Student: Which surface of the target does this nanobody cover?

Tutor: A mostly helical face of a LysR family transcriptional regulator from Cyanophyceae, where nonpolar side chains lie among charged ones. Every structure and binding outcome here is a computational prediction, with no measurements behind it.

Student: The target sequence is: MFPFRQSFSGSCPHPNWDDLDFRHLKFAVAVAEQQSFVKAADHLQIDQGFLSRQIRLLEKRLGFELFDRRRRSPLTLTEAGKVFIKEACFILAHTQHAIESANKSIEAKKVV

The starting nanobody is: EVQLVESGGGLVQAGGSLRLSCVASGIDGKRILMAWYRQPPGNERDWVATIALDDARYADSVKGRFTVSRDNAKNTLYLQMNSLEPEDTATYYCWDLVNRIWGQGTLVTVSS

Modelled complex:
Amino acid sequence: MFPFRQSFSGSCPHPNWDDLDFRHLKFAVAVAEQQSFVKAADHLQIDQGFLSRQIRLLEKRLGFELFDRRRRSPLTLTEAGKVFIKEACFILAHTQHAIESANKSIEAKKVV
Amino acid sequence: EVQLVESGGGLVQAGGSLRLSCVASGIDGKRILMAWYRQPPGNERDWVATIALDDARYADSVKGRFTVSRDNAKNTLYLQMNSLEPEDTATYYCWDLVNRIWGQGTLVTVSS
Repeated sequence: MFPFRQSFSGSCPHPNWDDLDFRHLKFAVAVAEQQSFVKAADHLQIDQGFLSRQIRLLEKRLGFELFDRRRRSPLTLTEAGKVFIKEACFILAHTQHAIESANKSIEAKKVV
Repeated sequence: EVQLVESGGGLVQAGGSLRLSCVASGIDGKRILMAWYRQPPGNERDWVATIALDDARYADSVKGRFTVSRDNAKNTLYLQMNSLEPEDTATYYCWDLVNRIWGQGTLVTVSS
């Protein structure tokens, strides 16, 4: 007898990473670096309202807030935000490493 | 304009130590995702280390010998290099992944 899928009636679904946009990681790290939605949007050269909505969407999908909006200046990370942003940083760095490694594989074939 | 400037390179004997600095200018906010890369003479750039918030990860070839740190008040990233080997000879670059900015590099030569 195979186990049935479990579901929770009347509760919000747990976030899953299938709904996460990789671009949101870059947005979240940029906001953390600039400590301001306005400055991060200006730096990214995108609309501030769009950036704010994308970060709010990310937080909704994660099920926790990344930023403590009750503190006006500078914008700070929540405790969960510190953990998530750190891991997001290493995901971004590893993606860059993967691209570089693939390029080295291509260049090695050209020498042959 | 955002700029990264490396310094602290030079000639050092095998077994010696150097500390590299990377100063960021023209950036408002914190640098939370930074990396060190190196380019040996005649070779492609290789990843050395990444720092994300207060945590760092290292290439296997430098683990236990190199330490990344930073001083956020000075917008400065450091690379402490101990037990240097001739194979560590390279131009060392700091990298701001989010802003896609490389420094100009600082040359480290390790002699036998």

Numbering runs sequentially along each chain, without an antibody scheme. Each step makes substitutions in the incumbent, the best nanobody so far.

First comes Ala52→Trp + Val98→Arg. In CDR2, Ala52 rests against the target's Cys89 and Phe90; in CDR3, Val98 meets its Glu33. Is the pair expected to enhance or reduce affinity?

Tutor: It is expected to reduce it sharply. No reliable pose emerges. Tryptophan may be too large for alanine's space, but arginine could also be responsible.

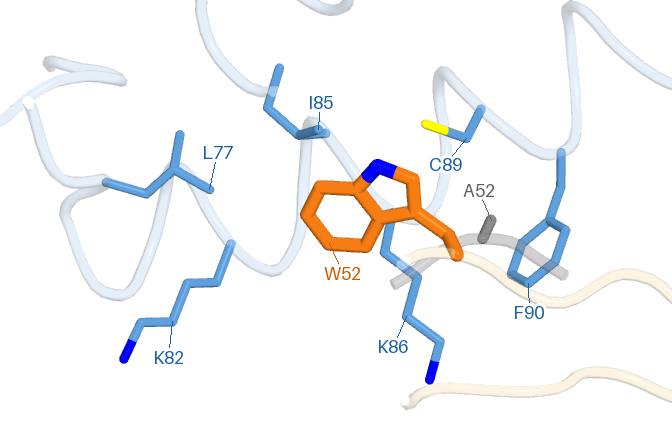
Ala52→Trp near the target's Cys89 and Phe90, with the old side chain gray, the new one orange and target residues blue. In every panel, a dashed line is a polar contact in that particular model; a bond that most other predictions lack is treated as absent in the text.

Student: In CDR1, Arg31 grazes the target's Glu33 and Gln34, while Leu33 touches its Cys89 and Leu92 and bonds through the backbone to Glu33. With Arg31→Asp + Leu33→Tyr, would binding get stronger?

Tutor: No, it is predicted to weaken greatly, leaving the binding mode uncertain. Aspartate might repel the target's Glu33, though neither substitution is tested alone.

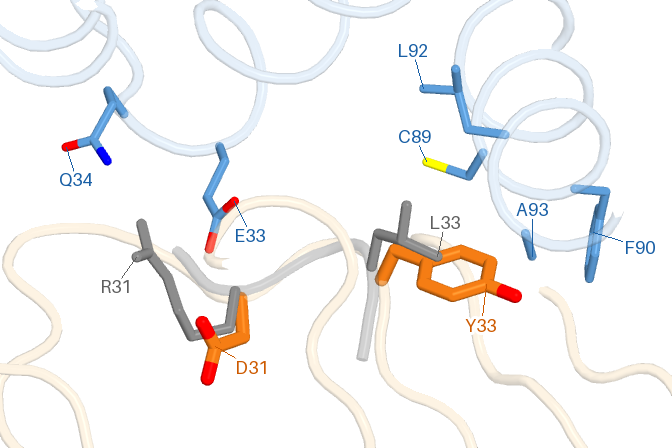
Arg31→Asp + Leu33→Tyr near the target's Glu33, Gln34, Cys89 and Leu92.

Student: In CDR2, Asp55 and Arg57 form salt bridges with the target's Lys86 and Glu87 respectively, and both touch its Phe90. Would you expect Asp55→Glu + Arg57→Ser to help engagement?

Tutor: No, I expect it to hinder engagement. Glutamate keeps aspartate's contacts, and serine still touches Phe90, but the bridge to Glu87 disappears. That lost charge pair is the likely cost.

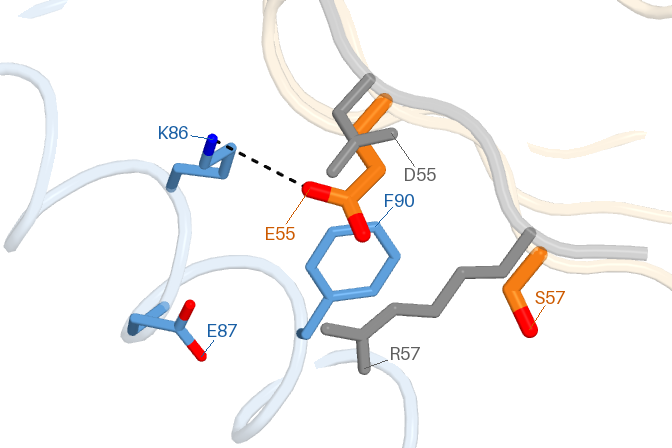
Asp55→Glu + Arg57→Ser beside the target's Lys86, Glu87 and Phe90.

Student: Arg57→Tyr + Leu97→Phe replaces the same bridging arginine, plus a CDR3 leucine lying against the target's Leu92, Ala93 and Gln96. Enhancing or reducing?

Tutor: Expected to be reducing. Tyr57 merely brushes the target's Lys86, and Phe97 keeps Ala93 and Gln96 but loses Leu92. The nanobody's Thr50 and Ala52 also leave Phe90, suggesting that CDR2 sits less snugly.

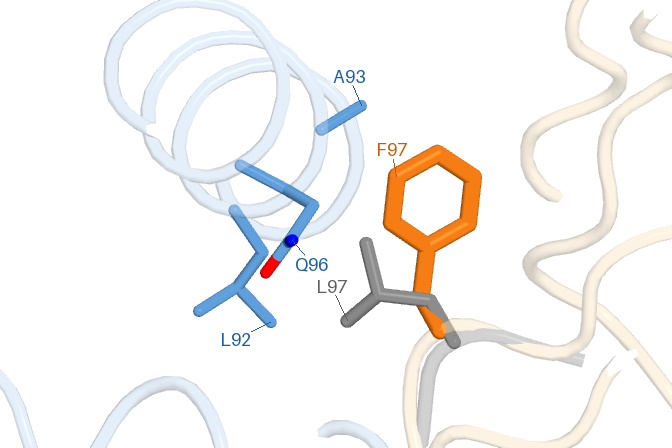
Leu97→Phe beside the target's Leu92, Ala93 and Gln96.

Student: Lys30 in CDR1 makes a backbone hydrogen bond with the target's Glu33 and touches its Gln35. Would Lys30→His + Ala52→Trp + Asp55→Leu + Arg57→Trp, which also changes three CDR2 residues around the target's Phe90, strengthen binding?

Tutor: No, predicted binding falls steeply, with no dependable pose. Removing the salt-bridging residues while adding bulk could spoil the fit, but the blame cannot be divided.

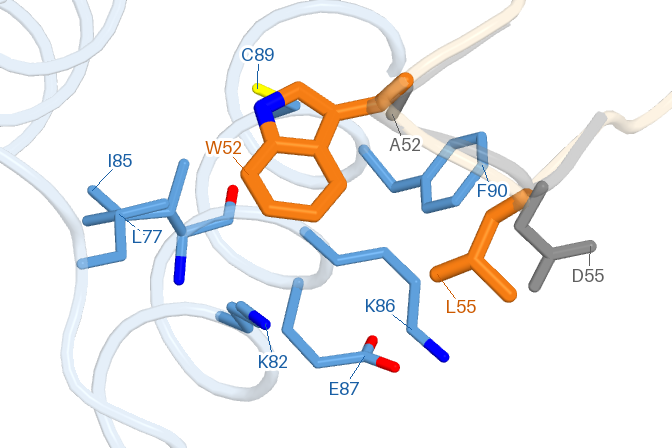
Ala52→Trp + Asp55→Leu, laid onto the earlier design's pose, near the target's Lys86, Cys89 and Phe90.

Student: Ile32 in CDR1 touches the target's Val29, Glu33 and Cys89, with a backbone bond to Glu33. Should Ile32→Asp + Asp55→Asn, which also alters Lys86's partner, help?

Tutor: No, it should hinder badly, and the model cannot place the nanobody with confidence. Plausibly, aspartate dislikes a partly nonpolar site beside a glutamate, while neutral asparagine cannot form a salt bridge.

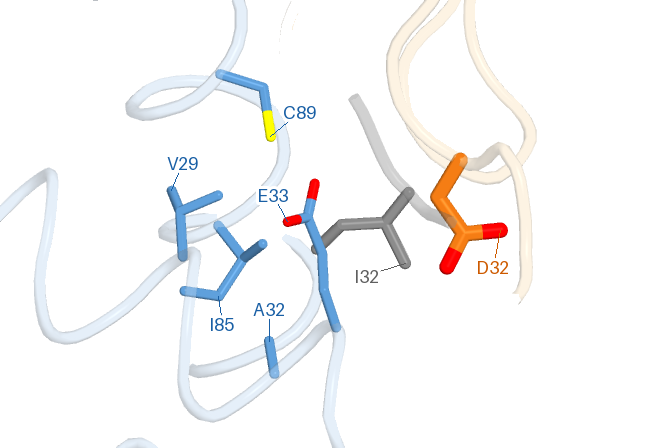
Ile32→Asp among the target's Val29, Ala32, Glu33 and Cys89.

Student: Lys30→Val + Arg31→Gly replaces the CDR1 residues beside the target's Glu33, Gln34 and Gln35. Is affinity expected to rise or fall?

Tutor: Neither; the prediction is about the same, so the incumbent stays. Val30 has no lasting contact and Gly31 only skims the target's Glu33, while the nanobody's Ile32 gains Ala32. Apparently neither long side chain is essential here.

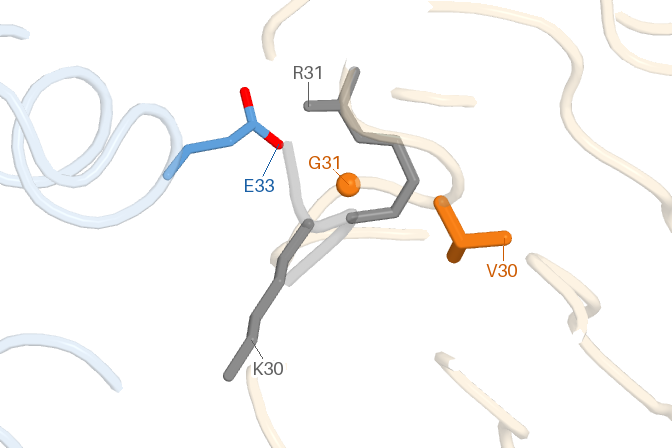
Lys30→Val + Arg31→Gly near the target's Glu33, with the old binder laid onto the new pose.

Student: With Ala52→Val + Asp55→Gly, at the positions touching the target's Cys89, Phe90 and Lys86, would binding strengthen?

Tutor: No, it is predicted to be much weaker, without a trustworthy pose. Branched valine may crowd the site, and glycine has no charge to offer Lys86.

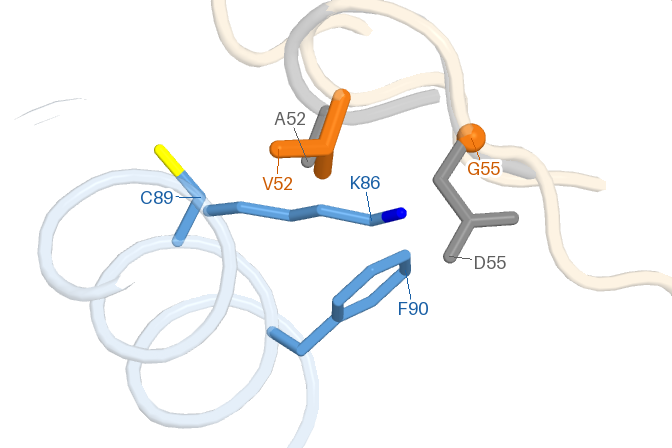
Ala52→Val + Asp55→Gly near the target's Lys86, Cys89 and Phe90.

Student: Asn99 in CDR3 hydrogen-bonds to the target's His43. Would Arg31→Tyr + Asp55→Ile + Arg57→Ser + Asn99→Lys help, changing it along with the light contact at Glu33 and the CDR2 charge pairs?

Tutor: No, I expect it to hinder severely. The placement is unresolved, so contacts cannot explain it, though losing the partners of Lys86 and Glu87 is a reasonable suspect.

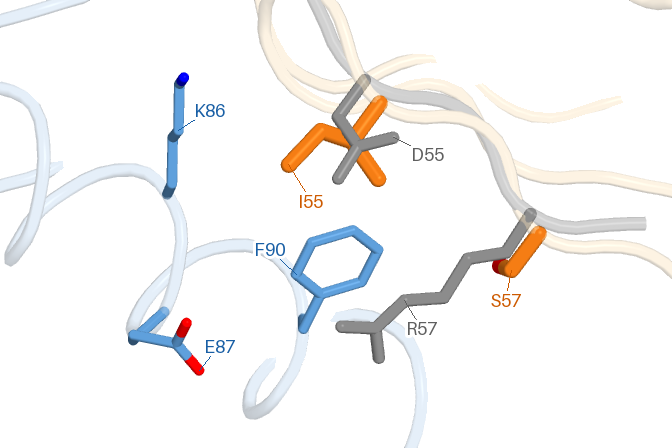
Asp55→Ile + Arg57→Ser near the target's Lys86, Glu87 and Phe90.

Student: Ile32→Leu + Leu97→Tyr revisits the contacts with the target's Val29, Glu33 and Cys89, and with its Leu92, Ala93 and Gln96. Enhancing or reducing?

Tutor: Expected to be enhancing, and this becomes the incumbent. Leu32 touches the target's Ala32 and Glu33, keeping the backbone bond. Tyr97 lies against Ala93 and Gln96 and hydrogen-bonds to the target's His97, while the nanobody's Trp95 gains a bond to Gln96. The added polar contacts may explain the gain, though either substitution could contribute.

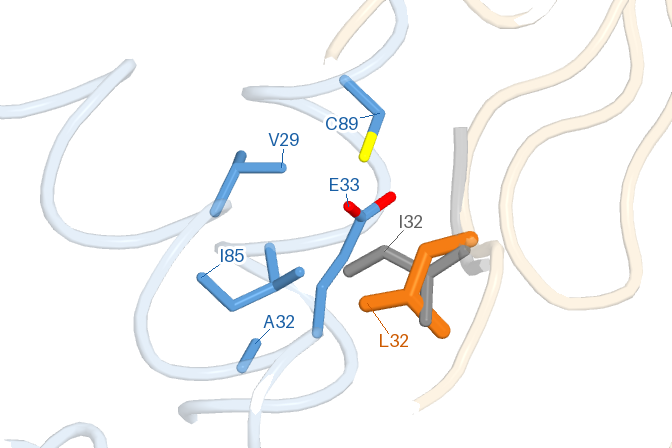
Ile32→Leu among the target's Val29, Ala32, Glu33 and Cys89.

Student: Tyr97→Ser + Arg100→Gly replaces that tyrosine and a CDR3 arginine that now grazes the target's Gln96. Would binding get stronger?

Tutor: No, it is predicted to weaken greatly. Ser97 scarcely reaches the target's Leu92, and Gly100 holds no contact. The nanobody's Tyr37 and Trp95 lose their bonds to Glu100 and Gln96. Serine is probably too small to fill the ring's place.

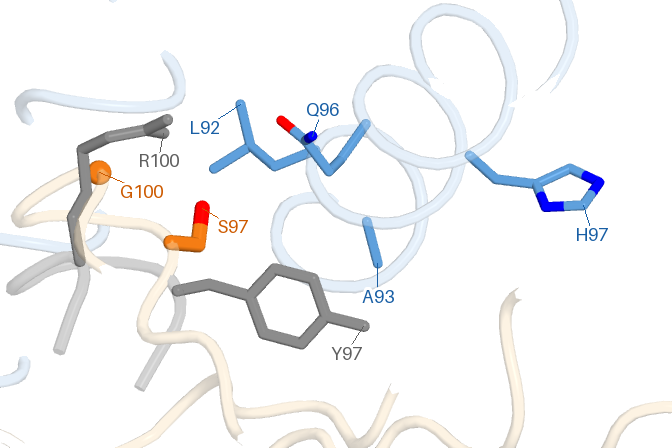
Tyr97→Ser + Arg100→Gly near the target's Leu92, Ala93, Gln96 and His97.

Student: Would you expect Arg57→Phe + Trp95→His to help? The old residues hold the target's Glu87 and Phe90, and its Gln96, respectively.

Tutor: No, it should hinder markedly. Neither new residue keeps a stable contact, and the nanobody's Tyr37 and Thr50 lose Glu100 and Phe90. Giving up the salt bridge and the tryptophan together seems to loosen the interface broadly.

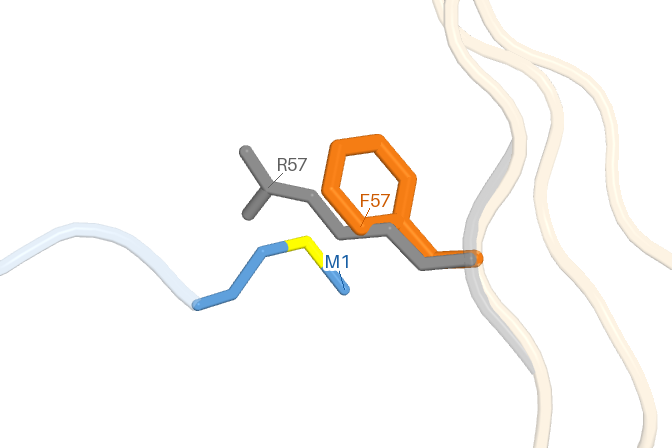
Arg57→Phe, with the old binder laid onto the new pose and the target's Met1 drawn.

Student: Ala52 now touches only the target's Phe90, and Arg100 still brushes its Gln96. Is Ala52→Tyr + Arg100→His expected to enhance or reduce affinity?

Tutor: To reduce it sharply, with no credible pose. Every enlargement of Ala52 has fared this way, which suggests a tight space, although each came with other substitutions.

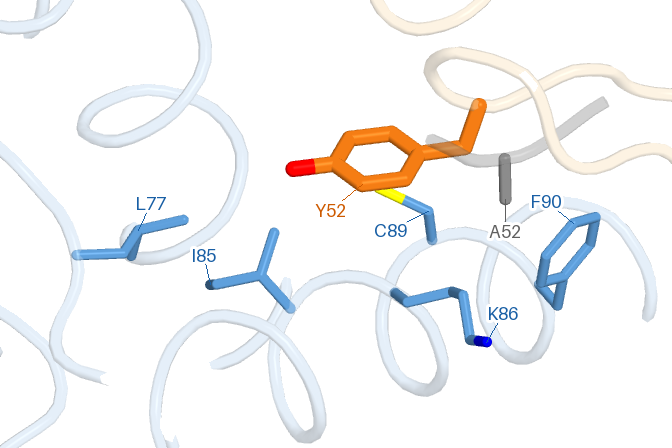
Ala52→Tyr near the target's Ile85, Lys86, Cys89 and Phe90.

Student: Asp28 in CDR1 forms a salt bridge with the target's Lys39, and Leu53 in CDR2 touches its Ile85 and Lys86. With Asp28→Glu + Leu53→Met, would binding strengthen?

Tutor: Yes, it is predicted to strengthen, and both substitutions join the incumbent. Glu28 trades the bridge for a backbone-mediated hydrogen bond with the target's Gln34. Met53 keeps leucine's contacts and adds Lys82, perhaps because its flexible chain reaches farther. Their contributions cannot be separated.

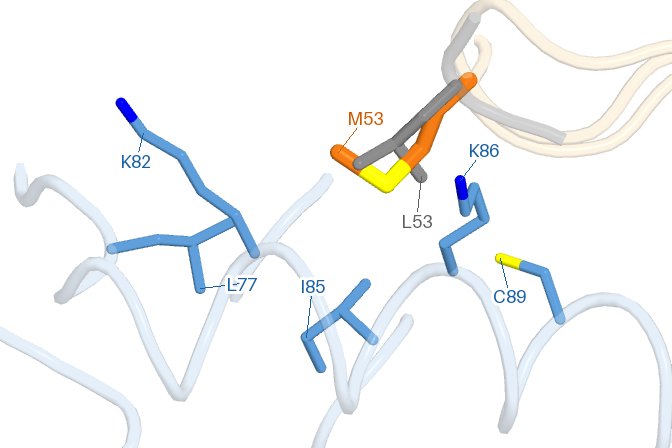
Leu53→Met beside the target's Lys82, Ile85 and Lys86.

Student: Lys30 retains its contacts with the target's Glu33 and Gln35, and Leu33 now rests on its Cys89 and Ala93. Should Lys30→Gly + Leu33→Asn help?

Tutor: No, I expect it to hinder greatly. Gly30 loses touch, Asn33 only skims the target's Glu33 and Cys89, and the nanobody's Tyr37 and Trp95 lose hydrogen bonds. Since valine was tolerated at 30, I suspect polar asparagine in a nonpolar site, though glycine might also loosen the loop.

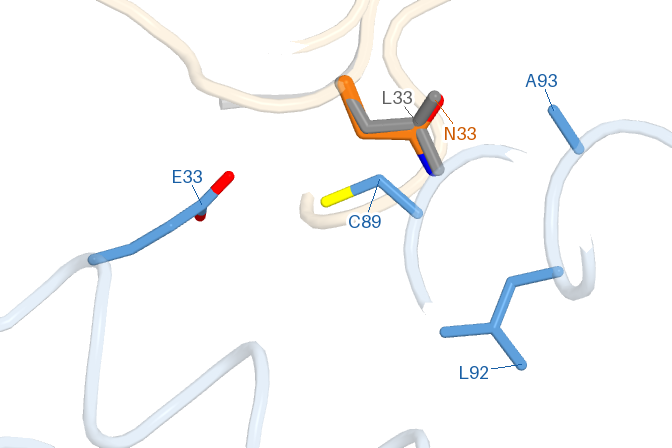
Leu33→Asn near the target's Glu33, Cys89, Leu92 and Ala93.

Student: What about Lys30→Arg + Arg31→Gly + Leu33→Tyr + Val98→Phe? Lys30 and Leu33 sit as just described, Arg31 grazes the target's Glu33, and Val98 rests against it. Enhancing or reducing?

Tutor: Expected to be enhancing, so all four are kept. Arg30 retains lysine's contacts, and both it and Gly31 add backbone-mediated bonds with the target's Glu33. Tyr33 touches Val29, Cys89 and Leu92, while Phe98 spreads across Ala30, Glu33, Gln34 and His43. The nanobody's Glu28 gains a bond to His43 as Asn99 loses one. The rings probably cover more surface, but no substitution earns sole credit. Tyr33 fared badly alongside Asp31, so its surroundings seem to matter.

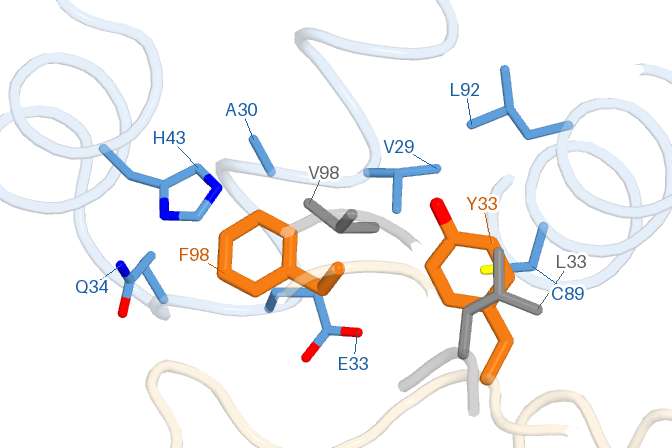
Leu33→Tyr + Val98→Phe among the target's Val29, Ala30, Glu33, Gln34, His43, Cys89 and Leu92.

Student: Which design is best overall?

Tutor: That last one, with a confidently modelled interface and predicted binding far better than the start. It carries Asp28→Glu + Lys30→Arg + Arg31→Gly + Ile32→Leu + Leu33→Tyr + Leu53→Met + Leu97→Tyr + Val98→Phe.

Its sequence is: EVQLVESGGGLVQAGGSLRLSCVASGIEGRGLYMAWYRQPPGNERDWVATIAMDDARYADSVKGRFTVSRDNAKNTLYLQMNSLEPEDTATYYCWDYFNRIWGQGTLVTVSS

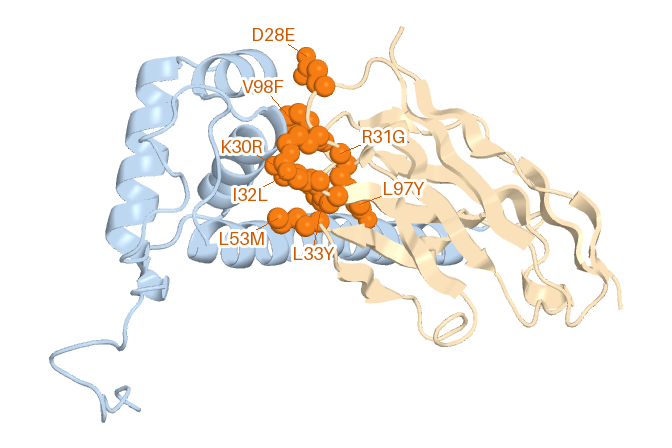
The final complex, with the target pale blue, the binder pale orange and side chains that differ from the start as orange spheres.

Student: So what does this target want from a binder?

Tutor: The predictions favor a CDR1 whose backbone bonds with the target's Glu33 and Gln34, with Leu32 against Ala32 and Tyr33 over the nonpolar Val29, Cys89 and Leu92. In CDR2, they favor small Ala52 beside the target's Phe90, flexible Met53 along Lys82, Ile85 and Lys86, and Asp55 and Arg57 paired with Lys86 and Glu87.

In CDR3, they favor aromatics: Trp95 and Tyr97 at the target's Gln96, and Phe98 between Glu33 and His43. The framework contributes too, with Tyr37 bonding to the target's Glu100 and Asp46 pairing with its Lys104.

They disfavor bulk at nanobody position 52, lost charges at 55 and 57, aspartate at 31 or 32, and small polar residues at 33 or 97. Because substitutions always came in groups, each of these preferences is an inference.